Changing a minibinder against a DUF2383 domain-containing protein

The target is a DUF2383 domain-containing protein.

Target sequence: MLNELLIMNHEIEIIYLEAHDIVNDEDLKTFFRERNFERNEFGRALKKEVVKLGDSPKGLNELSDRYYKGWMKFKKLLDTNNEFELLNEISKIKRLNIAAYNKLLQERNLSLSLCKLLVKQRDNVQMSLNELRTKNAIVV

Starting binder sequence: DDDLDELFASFKIEAIALLNEFDDDSDLDDDDDDELYSEATAEVYPFLRSVAAALDNGDTEAVRAIMRDRFDVVRDSFRELRRRR

This is the structural model for those sequences.
Amino acid sequence: MLNELLIMNHEIEIIYLEAHDIVNDEDLKTFFRERNFERNEFGRALKKEVVKLGDSPKGLNELSDRYYKGWMKFKKLLDTNNEFELLNEISKIKRLNIAAYNKLLQERNLSLSLCKLLVKQRDNVQMSLNELRTKNAIVV
Amino acid sequence: DDDLDELFASFKIEAIALLNEFDDDSDLDDDDDDELYSEATAEVYPFLRSVAAALDNGDTEAVRAIMRDRFDVVRDSFRELRRRR
């Protein structure tokens, strides 16, 4: 369902915002700020599609147990300053996010405009995931 | 059938990604390029509906044949547009 993807993207947006506020390394701060802004833009575009379908955007004020459990783990990784494990957790979040896009794209009756938006956002996340794998392969 | 649904999603992603490349491209103001783009976009939606119909019938071979045959045509049209740049 499109609202479930909207909620997931909102949860990821908040995780990146809170991580930005915690970390002291300037490269990480920039990374999280950019990812937060990217997810905010994803959310605004998806929200417009929910309204076009005659539905109400949901979940922006209610966060799931997935968020609280995921944030607790993410925050612990930030505190330990373990860059390898942090990048692995970010990669896992991106893979789950891509899987949610792929699941929605299995639906046979999506409008062309919605398909184009979903593929654009999914491919953006995939490109970001590919870049992390490259960084992780050369990080000491 | 979950395998066919995943195949359909994968193909949809590839076909739509090609459309998105040209939607973001500012070089589509040549009349010949506009015509080629219009033909390619007009093919994508009926093509996706043909695949969906084959999936509803459970016809795995039709799904694979439609995707391979029509995707190549759409892909080649967009590659030609990209090459002219």

All structures here are computer models, and every effect on binding is predicted from them rather than measured.

1. Phe8Leu and Ala9Leu, both in the binder's first helix, together come out behind the starting design in the prediction. Phe8 only grazes target Gln106, while Ala9 rests against target Leu105 and Gln106. The mutant trades an aromatic ring for a smaller side chain and enlarges its neighbor. It has no reliable modelled pose, so neither change can be singled out, and the starting design remains the current lead.

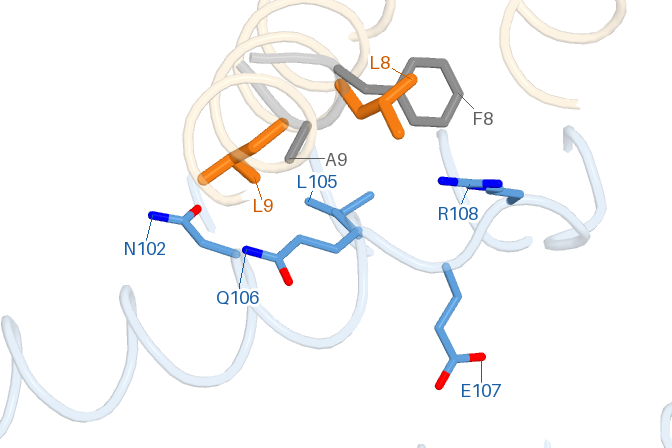
Ala9Leu and Phe8Leu on the lead's pose near target Leu105 and Gln106, with old side chains gray, new ones orange and target residues blue. Dashes in these pictures mark polar contacts in a single prediction; the text follows the consensus of the predictions, so the two can differ.

2. With Phe8Leu and Ala53Val, computed binding goes down. Ala53, in the second helix, has no steady contact with the target, and the mutant's placement is uncertain. Phe8Leu is common to both mutants so far, which suggests that the ring matters more than its light touch on target Gln106 implies, though it is not tested alone.

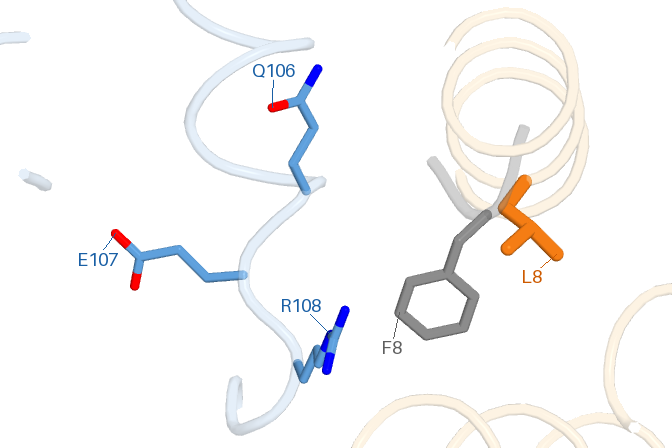
Phe8Leu on the lead's pose, beside target Gln106, Glu107 and Arg108.

3. The first-helix pair Lys12Glu and Ile13Tyr is computed to be unfavorable. Lys12 donates hydrogen bonds to the backbone of target Leu105 and Glu107, which a negatively charged glutamate cannot do. Ile13 fits against target Leu105, Val119 and Arg122, where tyrosine may be too bulky. Either could explain why no convincing complex emerges.

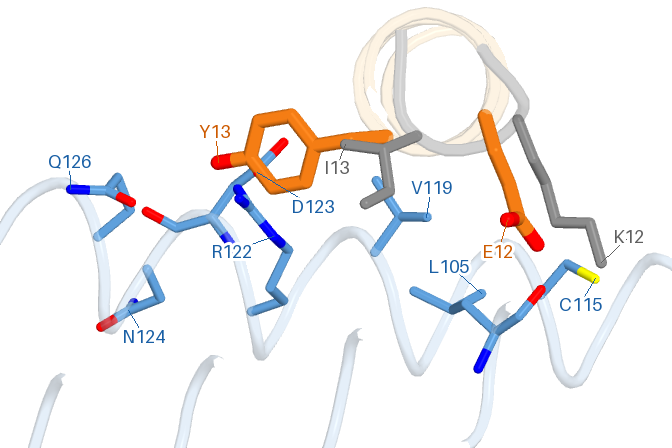
Ile13Tyr and Lys12Glu on the lead's pose, near target Leu105, Cys115, Val119 and Arg122.

4. Predicted affinity decreases for Asp5Glu, Asp23Tyr, Leu55Ile and Asp56Leu. In the lead, Asp5 forms a salt bridge with target Arg108, which Leu55 also leans on and Asp56 brushes. Asp23 pairs with target Lys116. Tyrosine gives up that charge pairing, and the other changes reshape the surroundings of the arginine, but without a dependable pose the cause stays open.

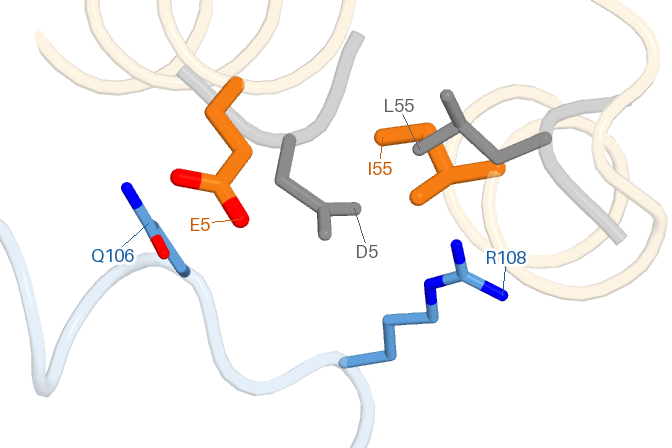
Asp5Glu and Leu55Ile on the lead's pose, beside target Gln106 and Arg108.

5. A mutant carrying Lys12Arg, Ile13Gln and Ile16Thr falls behind in the prediction. The two isoleucines cover a largely nonpolar strip of the target that includes Leu105, Cys115 and Val119, and polar replacements probably cover it less well. Arginine keeps the charge of Lys12 but presents its hydrogen bond donors differently. The model cannot place this binder with confidence.

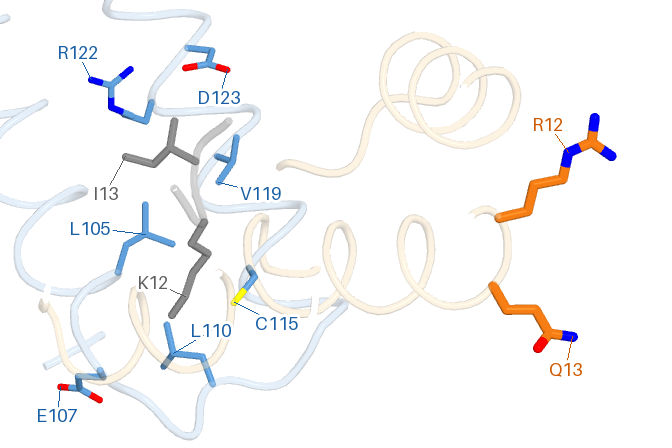
Ile13Gln and Lys12Arg on the lead's pose, near target Leu105, Glu107 and Val119.

6. Ala9Leu with Asp56Ala comes out ahead in the prediction. Leu9 keeps the alanine's contacts with target Leu105 and Gln106 and reaches Asn102 as well. Where Asp56 only brushed target Arg108, Ala56 nestles against target Leu112 and Cys115, and its backbone hydrogen-bonds to that of target Leu110. Binder Leu19 and Arg49 also meet target Leu112, although binder Asp5 loses its salt bridge. Better nonpolar contact plausibly outweighs that loss. Both changes are carried into the new lead, and the acceptance of Leu9 adds to the suspicion on Phe8Leu in the first mutant.

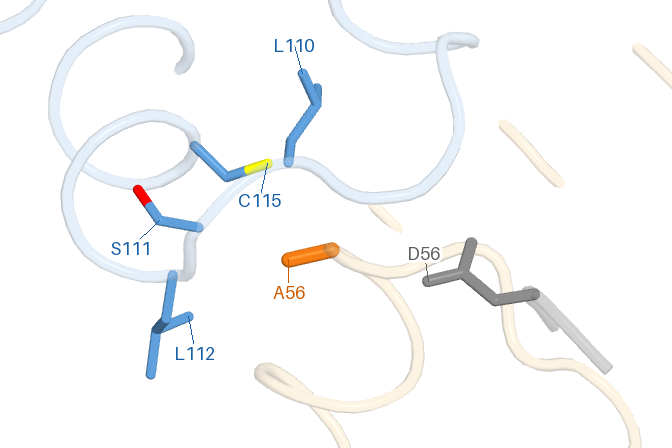
Asp56Ala near target Leu110, Leu112 and Cys115, with the earlier binder overlaid on the mutant's pose.

7. Computed binding drops sharply with Asp5Gln, Lys12Tyr, Asp24Ala and Asn57Gln. Asp5 now makes little contact, but Lys12 bonds to the backbone of target Leu105, Asp24 pairs with target Lys120, and Asn57 shares a backbone hydrogen bond with target Asn109. No trustworthy pose is found. Removing both the lysine's amino group and the aspartate's charge is a likely cause.

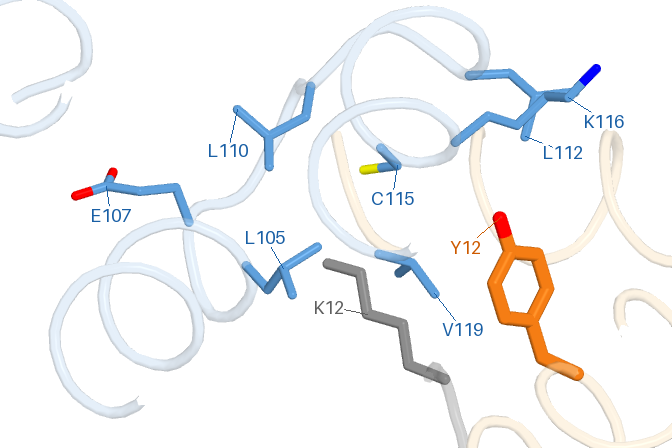
Lys12Tyr on the lead's pose, near target Leu105, Glu107 and Cys115.

8. Asp24Ile, Ala52Leu and Asn57Val are computed to be strongly unfavorable as a set. Isoleucine cannot form the salt bridge to target Lys120. Leucine adds bulk where Ala52 just reaches target Leu112, and branched valine may disturb the backbone that bonds to target Asn109. These remain guesses, since the mutant has no clear docking position.

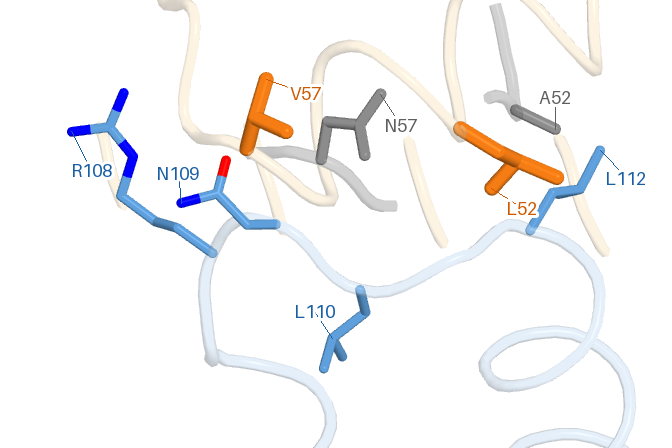
Asn57Val and Ala52Leu on the lead's pose, near target Arg108, Asn109 and Leu112.

9. For Ala17Lys, Asn57Gln and Gly58Leu, predicted affinity decreases. Ala17 hardly reaches target Val119 and Asp123, whereas Lys17 lies against both and forms a salt bridge with the aspartate. Gln57 swaps the backbone bond with target Asn109 for a hydrogen bond to the backbone of target Leu110, and Leu58 presses on target Arg108. These added contacts do not explain the decline. One possibility is that the loop after the binder's second helix needs the flexibility of glycine.

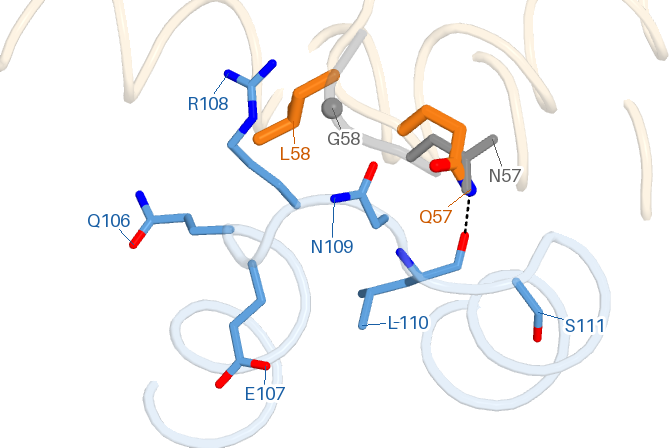
Asn57Gln and Gly58Leu beside target Arg108, Asn109 and Leu110.

10. Lys12Gln, Ile13Glu and Ala17Met put the mutant far behind in the prediction. Glutamine is a shorter, uncharged substitute for the lysine that bonds to the backbone of target Leu105. Glutamate brings a charge to the isoleucine's place beside target Leu105 and Val119, a cost that nearby target Arg122 may not repay. With no credible pose, the effect of methionine near target Asp123 is unknown.

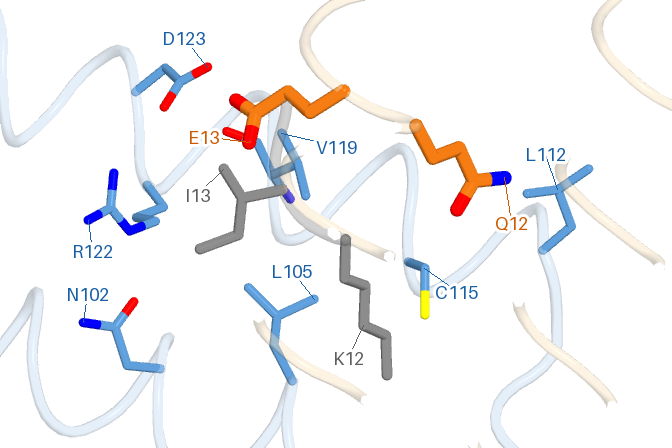
Ile13Glu and Lys12Gln on the lead's pose, near target Leu105, Val119 and Arg122.

11. When Asp23Arg is combined with Ala52Met, computed binding goes down steeply. Arginine replaces the negative partner of target Lys116 with a positive charge, which should turn attraction into repulsion. Methionine may also crowd the spot where Ala52 skims target Leu112. The model settles on no firm arrangement that would separate these effects.

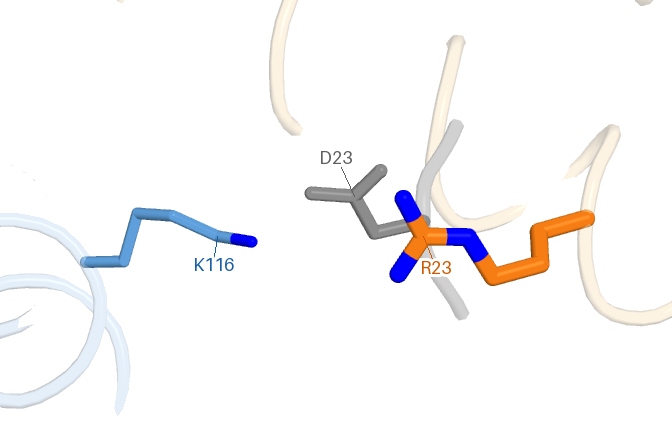
Asp23Arg on the lead's pose, beside target Lys116.

12. The combination of Ile16Leu, Asn20Val and Ala53Val brings a large decrease in predicted affinity. Ile16 sits against target Cys115, Lys116 and Val119, and leucine keeps its nonpolar character in a different shape. Ala53 is only lightly in touch with target Leu112. The clearest chemical loss is at Asn20, whose hydrogen bond to the backbone of target Lys116 a valine side chain cannot make, although the pose is too uncertain to confirm this as the cause.

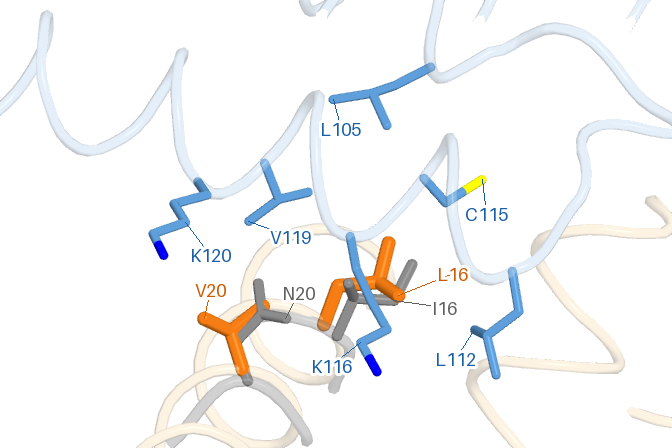
Ile16Leu and Asn20Val near target Cys115, Lys116, Val119 and Lys120.

13. Phe11Ile, Ala17Arg, Tyr45Glu and Leu55Gln are together computed to be favorable. Arg17 turns a marginal contact into a salt bridge with target Asp123, despite lying near the like charge of target Arg122. Glu45 touches target Leu112 and Gln55 hydrogen-bonds to target Arg108, where their predecessors had no steady contact in the lead. Position 11 stays off the interface. The pose also shifts: binder Tyr37 gains a hydrogen bond to target Lys116, binder Arg49 moves away from that lysine's like charge, and binder Ala56 loses its backbone bond. The credit cannot be divided, and all four changes enter the current lead.

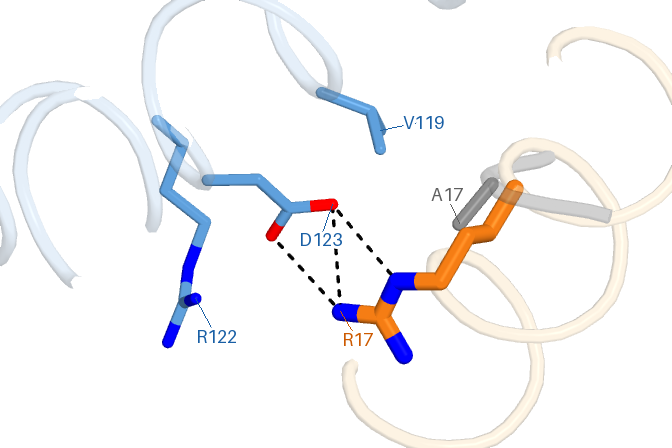
Ala17Arg beside target Val119, Arg122 and Asp123.

14. Lys12Leu, Asn20His, Glu45Asp and Gln55Leu send computed binding far down. The leucines cannot reproduce the hydrogen bonds from Lys12 to the backbone of target Leu105 and Glu107, or from Gln55 to target Arg108. Histidine alters the shape of the group bonding to target Lys116, and aspartate shortens the reach toward target Leu112. Several polar contacts are thus at risk at once, and no well-defined complex results.

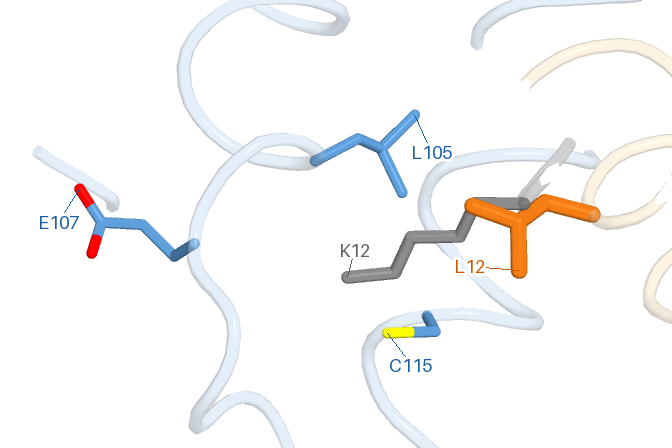
Lys12Leu on the lead's pose, near target Leu105, Glu107 and Cys115.

15. With Asp1Ser, Asp23Glu and Ile66Gln, the mutant comes out far ahead in the prediction. Only position 23 contacts the target, and glutamate keeps the aspartate's salt bridge to target Lys116. Its extra length may ease that pairing, or the changes at the binder's N-terminus and in its third helix may act indirectly. The contacts do not account for so large a gain, especially as binder Gln55 loses its hydrogen bond and binder Asp5 and Phe8 lose contacts with target Gln106. This mutant becomes the current lead.

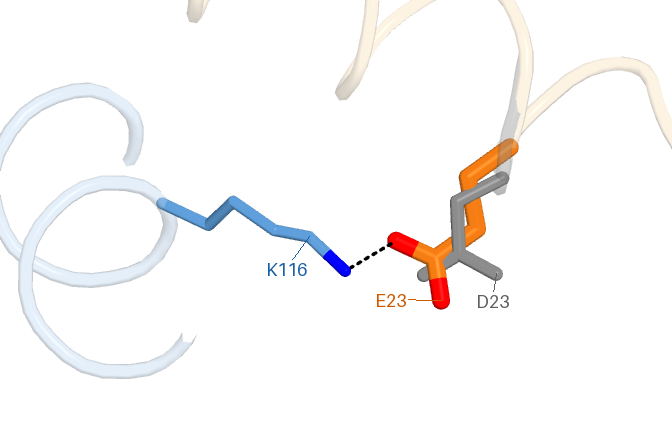
Asp23Glu beside target Lys116.

16. Ile16Met and Ala52Asp leave predicted affinity essentially unchanged. Met16 retains the isoleucine's contacts with target Cys115, Lys116 and Val119 and extends to Leu112. Asp52 stays against target Arg108, as the alanine does, and adds a hydrogen bond to the backbone of target Asn109. Binder Leu48 and Arg49 gain contacts too. A fuller interface need not be better in the model, perhaps because restraining methionine and stripping water from aspartate carry costs. The current lead is kept.

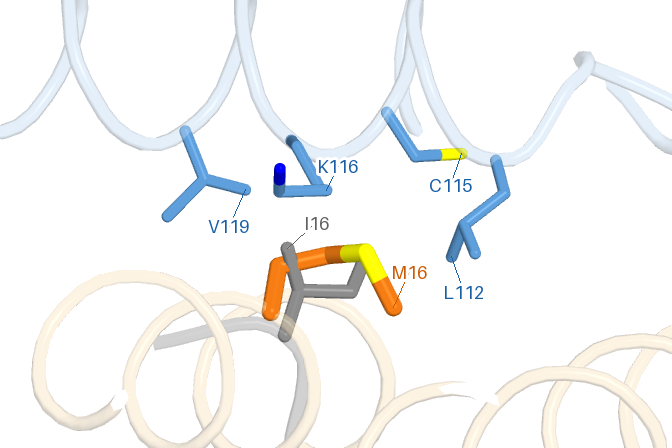
Ile16Met among target Leu112, Cys115, Lys116 and Val119.

17. Asn20Trp, Asp24Trp, Val44Ile and Glu45Trp are computed to be highly unfavorable. Large rings replace the asparagine that bonds to target Lys116, the aspartate that pairs with target Lys120, and the glutamate beside target Leu112, a residue Val44 only skirts. Crowding and lost polar partners are plausible causes, but the mutant yields no reliable pose to inspect.

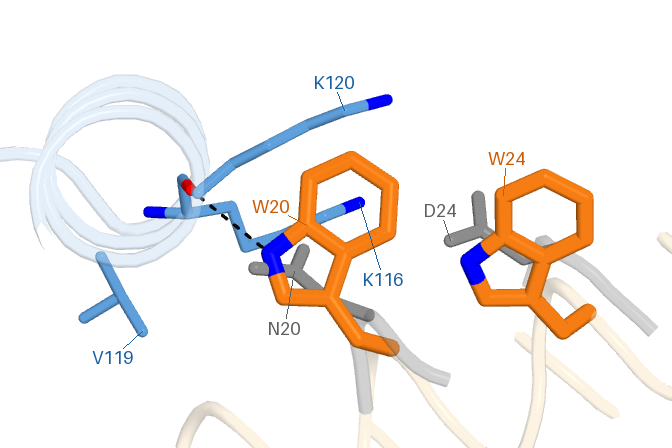
Asn20Trp and Asp24Trp on the lead's pose, near target Lys116, Val119 and Lys120.

The best design overall is mutant 15, which has a confidently modelled interface and comes out far ahead of the start in the prediction. It carries Asp1Ser, Ala9Leu, Phe11Ile, Ala17Arg, Asp23Glu, Tyr45Glu, Leu55Gln, Asp56Ala and Ile66Gln.

Final binder sequence: SDDLDELFLSIKIEAIRLLNEFEDDSDLDDDDDDELYSEATAEVEPFLRSVAAAQANGDTEAVRAQMRDRFDVVRDSFRELRRRR

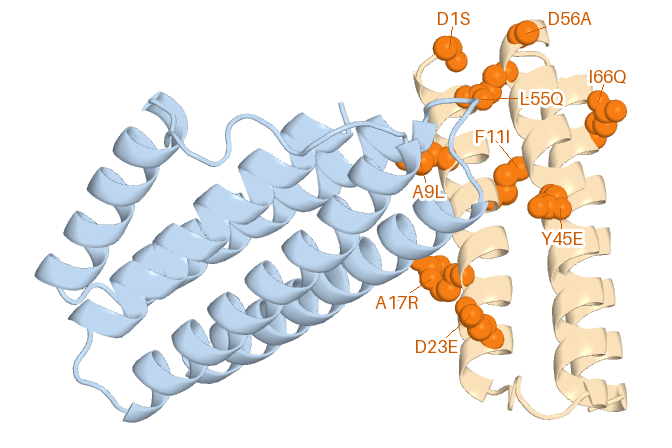
The final complex, with the target pale blue, the binder pale orange and side chains that differ from the start as orange spheres.

The predictions favor a binder whose first helix carries most of the interface. Aliphatic side chains at Leu9, Ile13, Ile16 and Leu19 cover the target surface around Leu105, Leu112, Cys115 and Val119, and methionine appears tolerable at position 16. Binder Lys12 and Asn20 supply hydrogen bonds to the target backbone. Charges complement the target, with binder Glu23 and Asp24 facing target Lys116 and Lys120, and binder Arg17 facing target Asp123. The second helix adds support, with Tyr37 bonding to target Lys116, Glu45 against target Leu112, and Ala52 and Gln55 against target Arg108.

The predictions disfavor mutants that replace binder Phe8, Lys12 or Asn20, put polar or aromatic groups at position 13, remove the negative charge at 23 or 24, or place large nonpolar side chains at 52. Every mutant combines several changes, so these preferences are inferences from recurring patterns, and added contacts alone do not ensure higher predicted affinity.